Engineer: The target is the MerR-type helix-turn-helix domain of HI_0293, a probable heavy metal-dependent transcriptional regulator from Haemophilus influenzae. The site is a mostly helical surface toward the domain's C-terminal end.

Target sequence: MNISEAAKLVGLSTKQIRDYEKMGLIKPAVRSLSGYRNYGESDLERLHFIRHSRNVGFSLHQIAQLLAL

Starting minibinder, 81 residues: MAEALRLIKLMGEKMLRGIEEEEDNAAENAKSIARPIAGGLFRGKEPLRNAFIEAFERVAELKELSDEDREELRRLIEAIR

This is the structural model for those sequences.
Amino acid sequence: MNISEAAKLVGLSTKQIRDYEKMGLIKPAVRSLSGYRNYGESDLERLHFIRHSRNVGFSLHQIAQLLAL
Amino acid sequence: MAEALRLIKLMGEKMLRGIEEEEDNAAENAKSIARPIAGGLFRGKEPLRNAFIEAFERVAELKELSDEDREELRRLIEAIR
Repeated sequence: MNISEAAKLVGLSTKQIRDYEKMGLIKPAVRSLSGYRNYGESDLERLHFIRHSRNVGFSLHQIAQLLAL
Repeated sequence: MAEALRLIKLMGEKMLRGIEEEEDNAAENAKSIARPIAGGLFRGKEPLRNAFIEAFERVAELKELSDEDREELRRLIEAIR
């Protein structure tokens, strides 16, 4: 699915998803044949984890420490 | 590894507190953290997955959870195992 669909599904903005990619919280998106970002199931799992860990009060730094392992 | 386990314990404490204090969406947040892990997040990292299981089992015992939320959380715990 594309970045707009991923954002709606996870409840994030497209800017947040791009920022998380730049920070290394998710891996660089695989590009479609047309050059657009393509998000798979493992990408969505990480995005859901990030969003809801933020909801319980975790910082992006703390989340990065969990996901780096 | 020790730092990650400490963070998971802290996350568990935050989930417990939110549910015990009946904060809005606390049960949904706990389930929403469990779902990606049940789907495969941290696969192959058994110490982390086991720490999450321990945290979610404590949450599942809280009286403040509805029977529906408790049942769903227990199903998710089994999927993480």

Analyst: Every effect described here rests on a model's interface score, so structures and outcomes are computed, not measured. Each round mutates the parent sequence, meaning the best binder so far.

Engineer: Round 1 is Leu7Asp + Ile33Tyr + Leu41Phe. On the target, binder Leu7 touches Phe58, Gln62, Gln65 and Leu66, binder Ile33 touches Phe49, His52 and Val56, and binder Leu41 touches Phe49 and Leu67. What happens?

Analyst: Computed binding goes down sharply, and no reliable complex emerges. A charge beside hydrophobic groups is probably costly, and the larger rings may not fit, but their effects can't be separated.

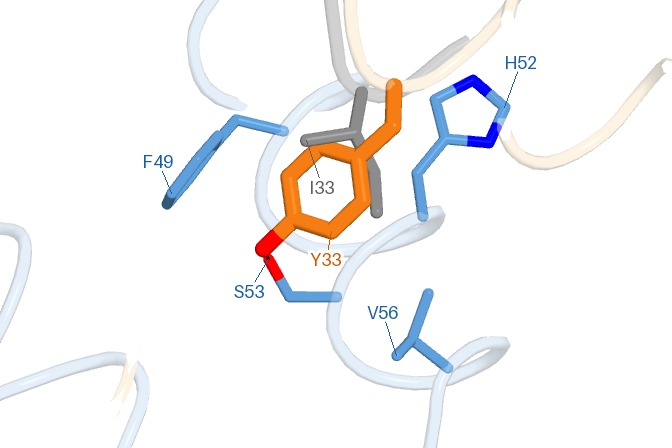
Binder Ile33Tyr, old side chain gray and new orange, with target Phe49, His52, Ser53 and Val56 in blue. These views use one predicted model apiece and draw its polar contacts as dashes; a bond that most other predictions lack is treated as absent in the text.

Engineer: Round 2 revisits two of those positions with Ile33Gly + Leu41Tyr + Lys45Ala. Binder Lys45, in a loop, hydrogen-bonds to the backbone of target Leu69.

Analyst: The predicted effect is strongly negative, and the binder's placement is again uncertain. Glycine removes a hydrophobic side chain and may loosen helix 2, while alanine cannot make lysine's hydrogen bond.

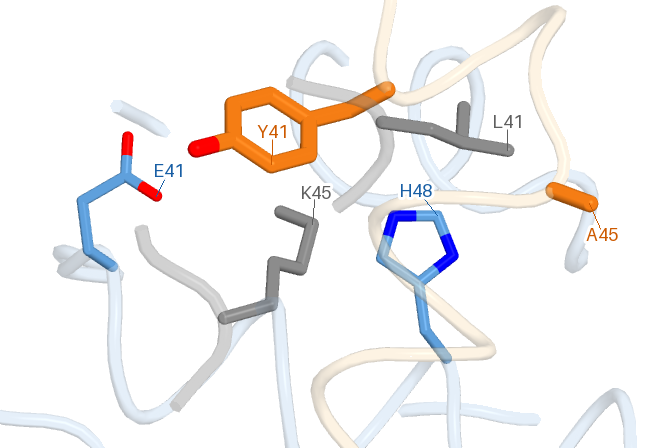
Leu41Tyr + Lys45Ala, the old binder overlaid on the new pose, with target Glu41 and His48.

Engineer: What about round 3, Leu10Glu + Asn29His + Pro36Ala? Binder Leu10 lies against target Phe58. In binder helix 2, Asn29 hydrogen-bonds to target Asn55, and Pro36 meets target Glu45, His48 and Phe49.

Analyst: This is expected to enhance affinity and becomes the parent sequence. His29 hydrogen-bonds to target His52 and rests against it and Asn55. Glu10 still touches target Phe58, and Ala36 keeps target Glu45 and Phe49. The histidine ring may add packing, and replacing proline may steady the helix, though neither is isolated.

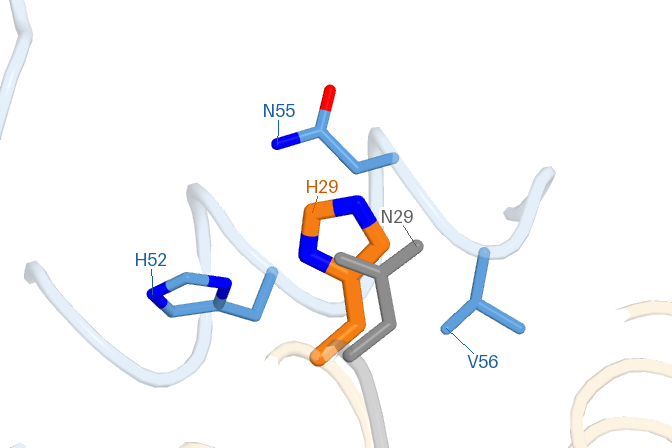
Asn29His with target His52, Asn55 and Val56.

Engineer: Round 4 is Gly18Ala + Ile19Val + Ser32Ala. Only Ser32 has a steady partner, hydrogen-bonding to target His52.

Analyst: Computed binding is about level, so the parent stays. Ala32 still touches target His52, suggesting that serine's hydrogen bond is dispensable.

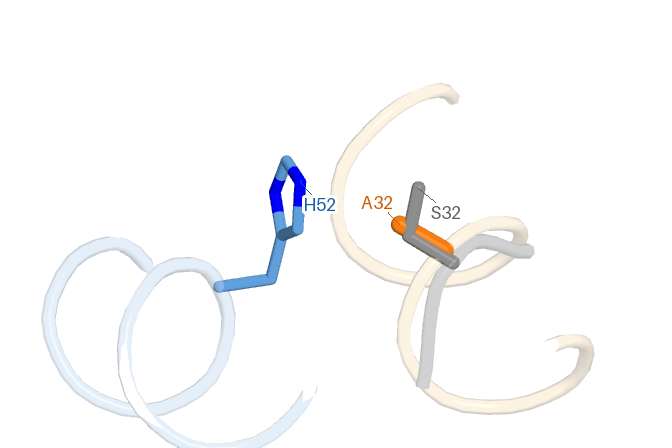
Ser32Ala with target His52.

Engineer: Round 5, Glu21Arg + Glu22Gly + Asp24Pro + Leu65Met, changes the end of binder helix 1 and loop positions, all without lasting target contact.

Analyst: The predicted effect is neutral. The replacements also stay off the interface, which probably explains it.

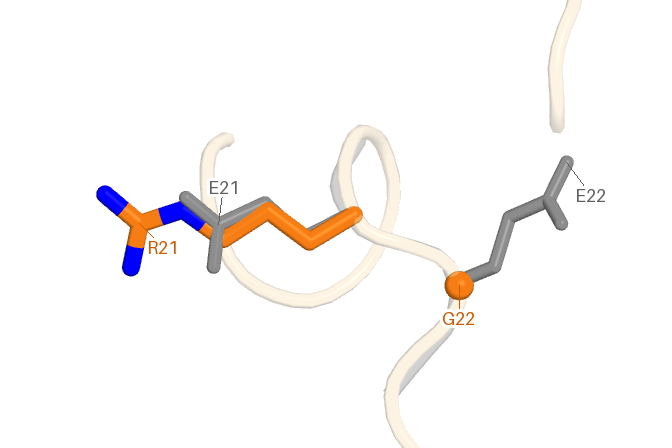
Glu21Arg + Glu22Gly, with no target residue close enough to draw.

Engineer: And round 6, Ser32Tyr + Phe42Glu + Lys45Arg? Binder Phe42 sits against target Phe49, Leu66 and Leu67, while the serine and lysine bond to target His52 and Leu69, respectively.

Analyst: It is inferior by the score. Tyr32 reaches target His48 and His52, but Glu42 only grazes target Leu69, and Arg45 has no stable partner. The likely cost is the loop's grip on a hydrophobic patch ill suited to glutamate.

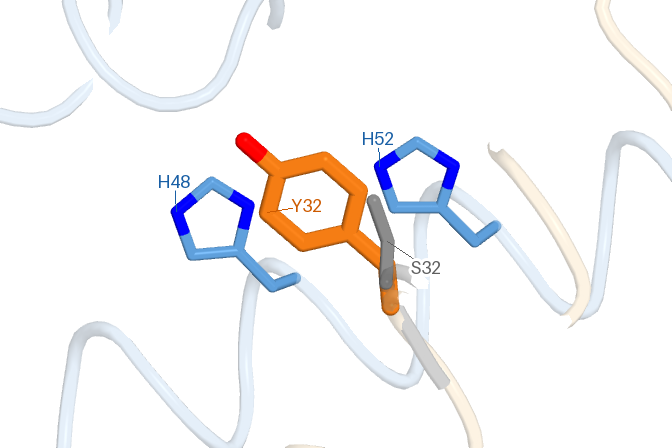
Ser32Tyr with target His48 and His52.

Engineer: Round 7 is Leu7Met + Met11Phe + Val59Ile. Leu7 and Met11, in binder helix 1, both touch target Phe58, while Val59 is off the interface.

Analyst: These mutations are expected to reduce affinity. Phe11 spreads across target Phe49, Ser53, Phe58 and Leu66, yet Met7 loses target Phe58, and binder Lys14 loses target Val56 and Gly57. The rigid ring may gain its contacts at its neighbours' expense.

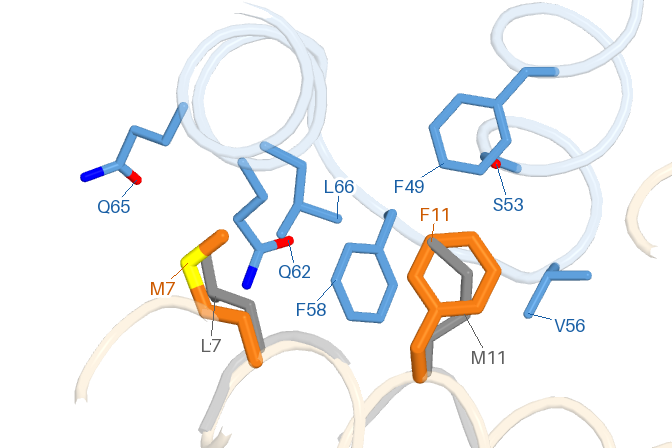
Leu7Met + Met11Phe with target residues including Phe49, Phe58 and Leu66.

Engineer: Round 8 combines Met11Phe + His29Asp + Phe42Glu. The old residues meet target Phe58, His52 and the Phe49 patch, respectively.

Analyst: It is far inferior by the score, with no trustworthy pose to interpret. Two of these mutations appear in earlier setbacks, so Asp29 can't be singled out.

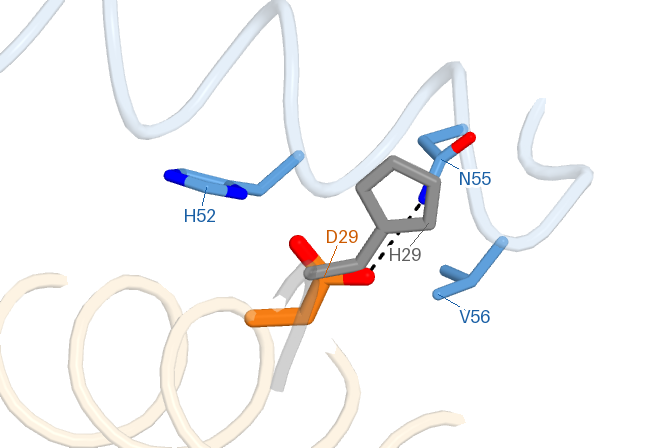
His29Asp with target His52, Asn55 and Val56.

Engineer: How does round 9 fare, with Met15Tyr + Ser32Gln + Ile33Gln? Met15 touches target Val56, Ser32 bonds to target His52, and Ile33 lies against target Phe49 and His52.

Analyst: Computed binding goes down steeply. Tyr15 and Gln32 keep those partners, and Gln33 adds a hydrogen bond to target Ser53, but binder helix 1 loses contacts with target Gly57, Phe58 and Gln65. Burying a polar amide beside target Phe49 may cost more than the new bond repays.

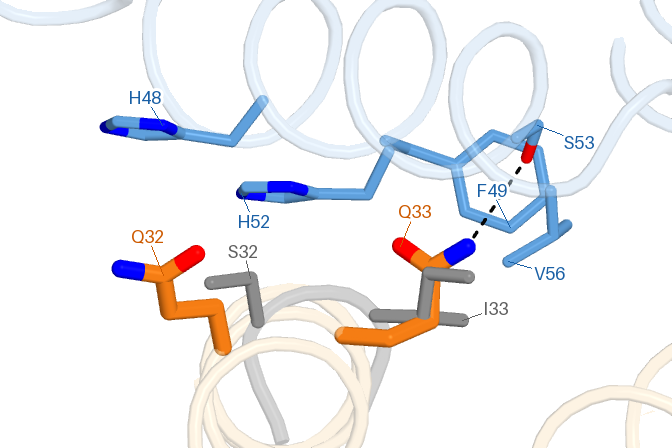
Ile33Gln + Ser32Gln with target residues including Phe49, His52 and Ser53.

Engineer: Round 10 is Gly18Ala + Ile19Val + Ser32Ala + Leu65Met. Only the serine steadily engages the target, at His52.

Analyst: Expected affinity is essentially unchanged. As in round 4, Ala32 keeps that contact without the hydrogen bond, and Met65 adds no steady contact.

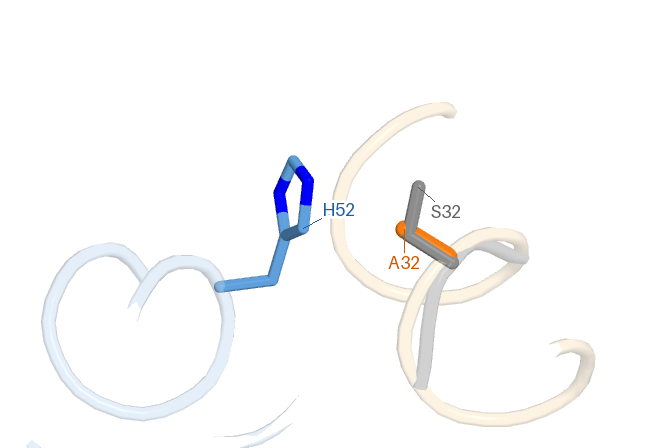
Ser32Ala beside target His52.

Engineer: Round 11 is Glu20Arg + Asn25Gly + Ser32Ala + Pro47Glu. Again, only the serine has a regular partner, target His52.

Analyst: The predicted effect is slightly positive, and this becomes the parent sequence. Ala32 touches target His52, while the others remain off the interface. Since Ser32Ala appears in neutral rounds, the small gain may come from the binder's own conformation, perhaps through removing proline from helix 3.

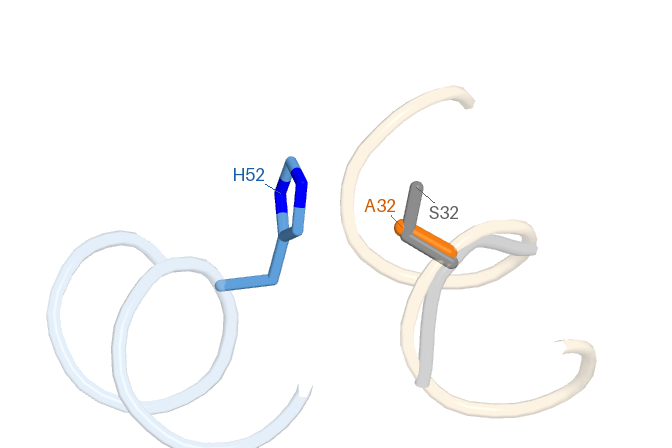
Ser32Ala shown with target His52.

Engineer: Round 12 is Glu3Arg + His29Asp + Ala32Gln + Ile37Val. Glu3 brushes target Gln65, His29 and Ala32 meet target His52, and Ile37 has no consistent contact.

Analyst: By the score, it roughly ties with the parent. Asp29 hydrogen-bonds to target His52 and Asn55, Gln32 keeps target His52, and Arg3 settles against target Gln65. Losses elsewhere, including binder Phe42's contact with target Leu66, may offset any gains.

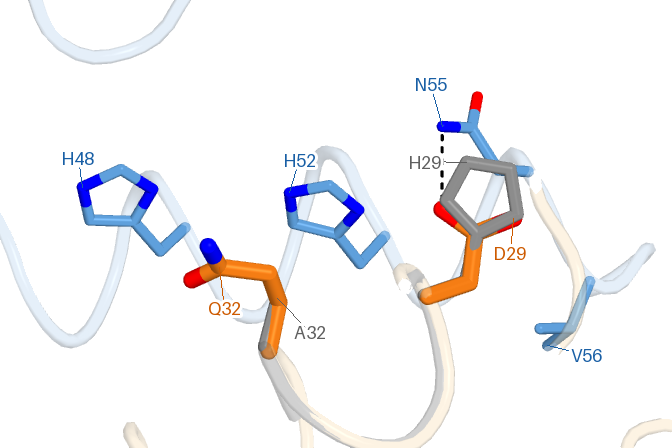
His29Asp + Ala32Gln with target His48, His52, Asn55 and Val56.

Engineer: What of round 13, Lys14Trp + Leu48Met + Phe52Asp? Lys14 lies along target Val56, Gly57 and Phe58. In binder helix 3, Leu48 touches target Leu69 and Phe52 touches target Phe49.

Analyst: It is expected to reduce affinity greatly, and no dependable binding geometry appears. Swapping an aromatic ring for a charge could disrupt both the interface and the binder's core, though the bulky tryptophan may contribute.

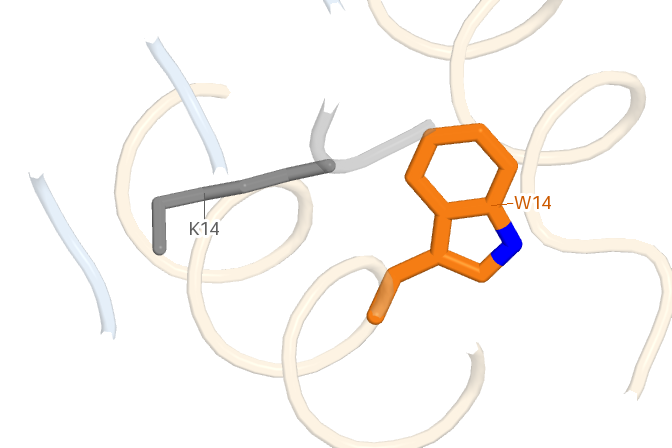
Lys14Trp, the old binder overlaid on the new pose, with no target residue close enough to draw.

Engineer: Round 14 is Met1Asn + Glu22Gly + Asp24Pro, all binder loop positions lacking steady target contact.

Analyst: Computed binding goes up, making this the parent sequence. The new residues remain off the interface, though binder Glu10 gains a hydrogen bond to target Gln62. Glycine and proline might favor the turn after helix 1, but both appear in neutral round 5, so the cause is unclear.

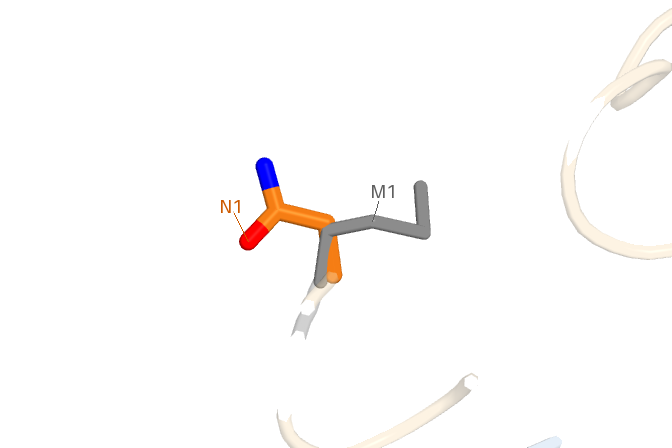
Met1Asn, with no target residue near enough to show.

Engineer: Round 15 is Met11Phe + His29Asn + Phe42Glu + Leu62Tyr. Met11 touches target Ser53 and Phe58, His29 bonds to target His52, Phe42 covers the target's Phe49 patch, and Leu62 has no regular partner.

Analyst: The predicted effect is large and negative. Glu42 forms a salt bridge with target Arg46, Asn29 bonds to target His52 and Asn55, and Phe11 reaches target Phe49. However, binder Leu7 loses target Phe58, Gln62 and Leu66. The polar gains apparently can't replace the lost hydrophobic packing.

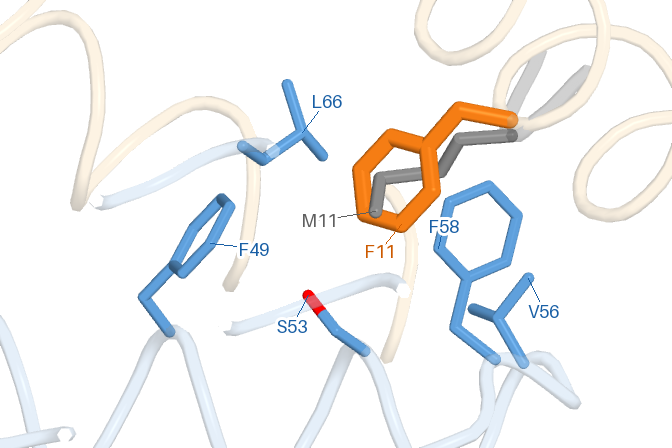
Met11Phe with target residues including Phe49, Ser53 and Phe58.

Engineer: And round 16, Ile33Leu + Ala36Asn + Gly40Tyr? Ile33 meets target Phe49 and His52, and Ala36 touches target Glu45, which Gly40 only skims.

Analyst: This one is far inferior by the score. Leu33 keeps both partners, Asn36 bonds to the target backbone at Glu45 and Phe49, and Tyr40 lies against target Glu41 and Glu45. Binder His29, however, loses target His52, so the added bulk may shift helix 2.

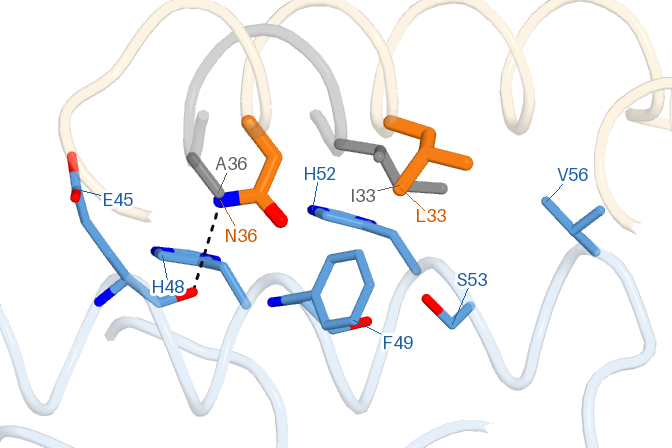
Ile33Leu + Ala36Asn with target residues including Glu45, Phe49 and His52.

Engineer: Round 17 is Ile8Val + Gly22Lys + Lys63Pro. Ile8 touches target Leu66, while the two loop residues are off the interface.

Analyst: Computed binding hardly moves, and the parent stays. The shorter Val8 only just reaches target Leu66, suggesting that this contact is secondary.

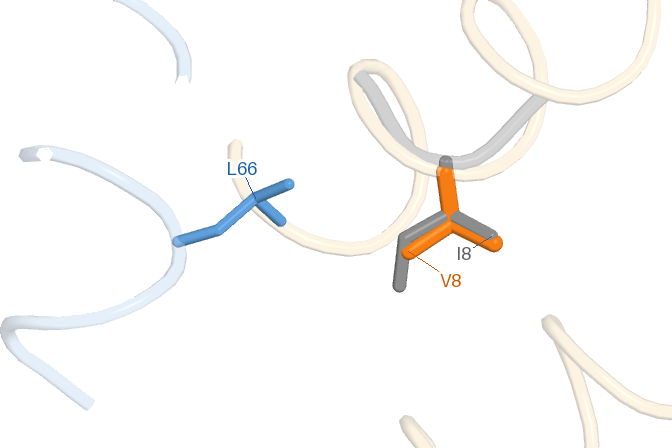
Ile8Val with target Leu66.

Engineer: Which design is best overall?

Analyst: The round 14 design, which also carries the mutations of rounds 3 and 11. It is far superior to the start by the score, with a confidently predicted interface.

Final sequence: NAEALRLIKEMGEKMLRGIREGEPGAAEHAKAIARAIAGGLFRGKEELRNAFIEAFERVAELKELSDEDREELRRLIEAIR

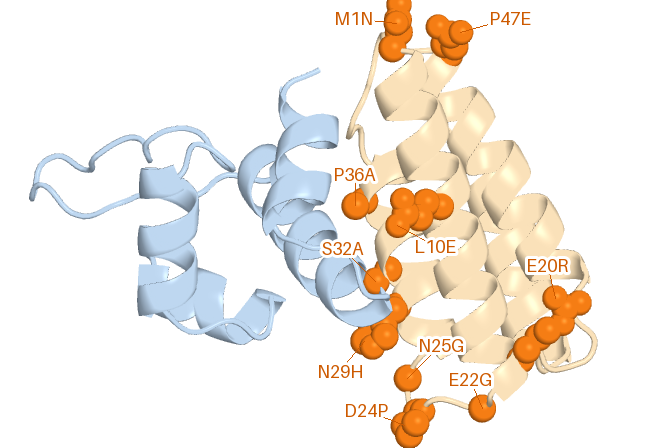
The final complex, target pale blue and binder pale orange, with side chains that differ from the start as orange spheres.

Engineer: So what does this target want from a binder?

Analyst: The predictions favor hydrophobic coverage of target Phe49, Phe58, Leu66 and Leu67. The binder supplies it through aliphatic Leu7, Ile33 and Leu41, flexible Met11, and aromatic Phe42 and Phe52. At the edges, the best design keeps binder Lys14 along the target's Gly57 loop, with Glu10 bonded to target Gln62 and Lys45 to target Leu69.

On binder helix 2, they favor a hydrogen-bonding residue at 29 facing target His52, with histidine retained and aspartate apparently tolerated. Alanine suffices at 32 and suits 36. Changes away from the interface can help, though many are neutral.

Because the mutations come in groups, individual blame remains an inference. Still, the predictions argue against acidic residues at binder positions 7, 42 and 52, glycine or polar residues at 33, and extra bulk at 11, 36, 40 and 41. They favor preserving the hydrophobic fit over adding polar bonds that disturb it.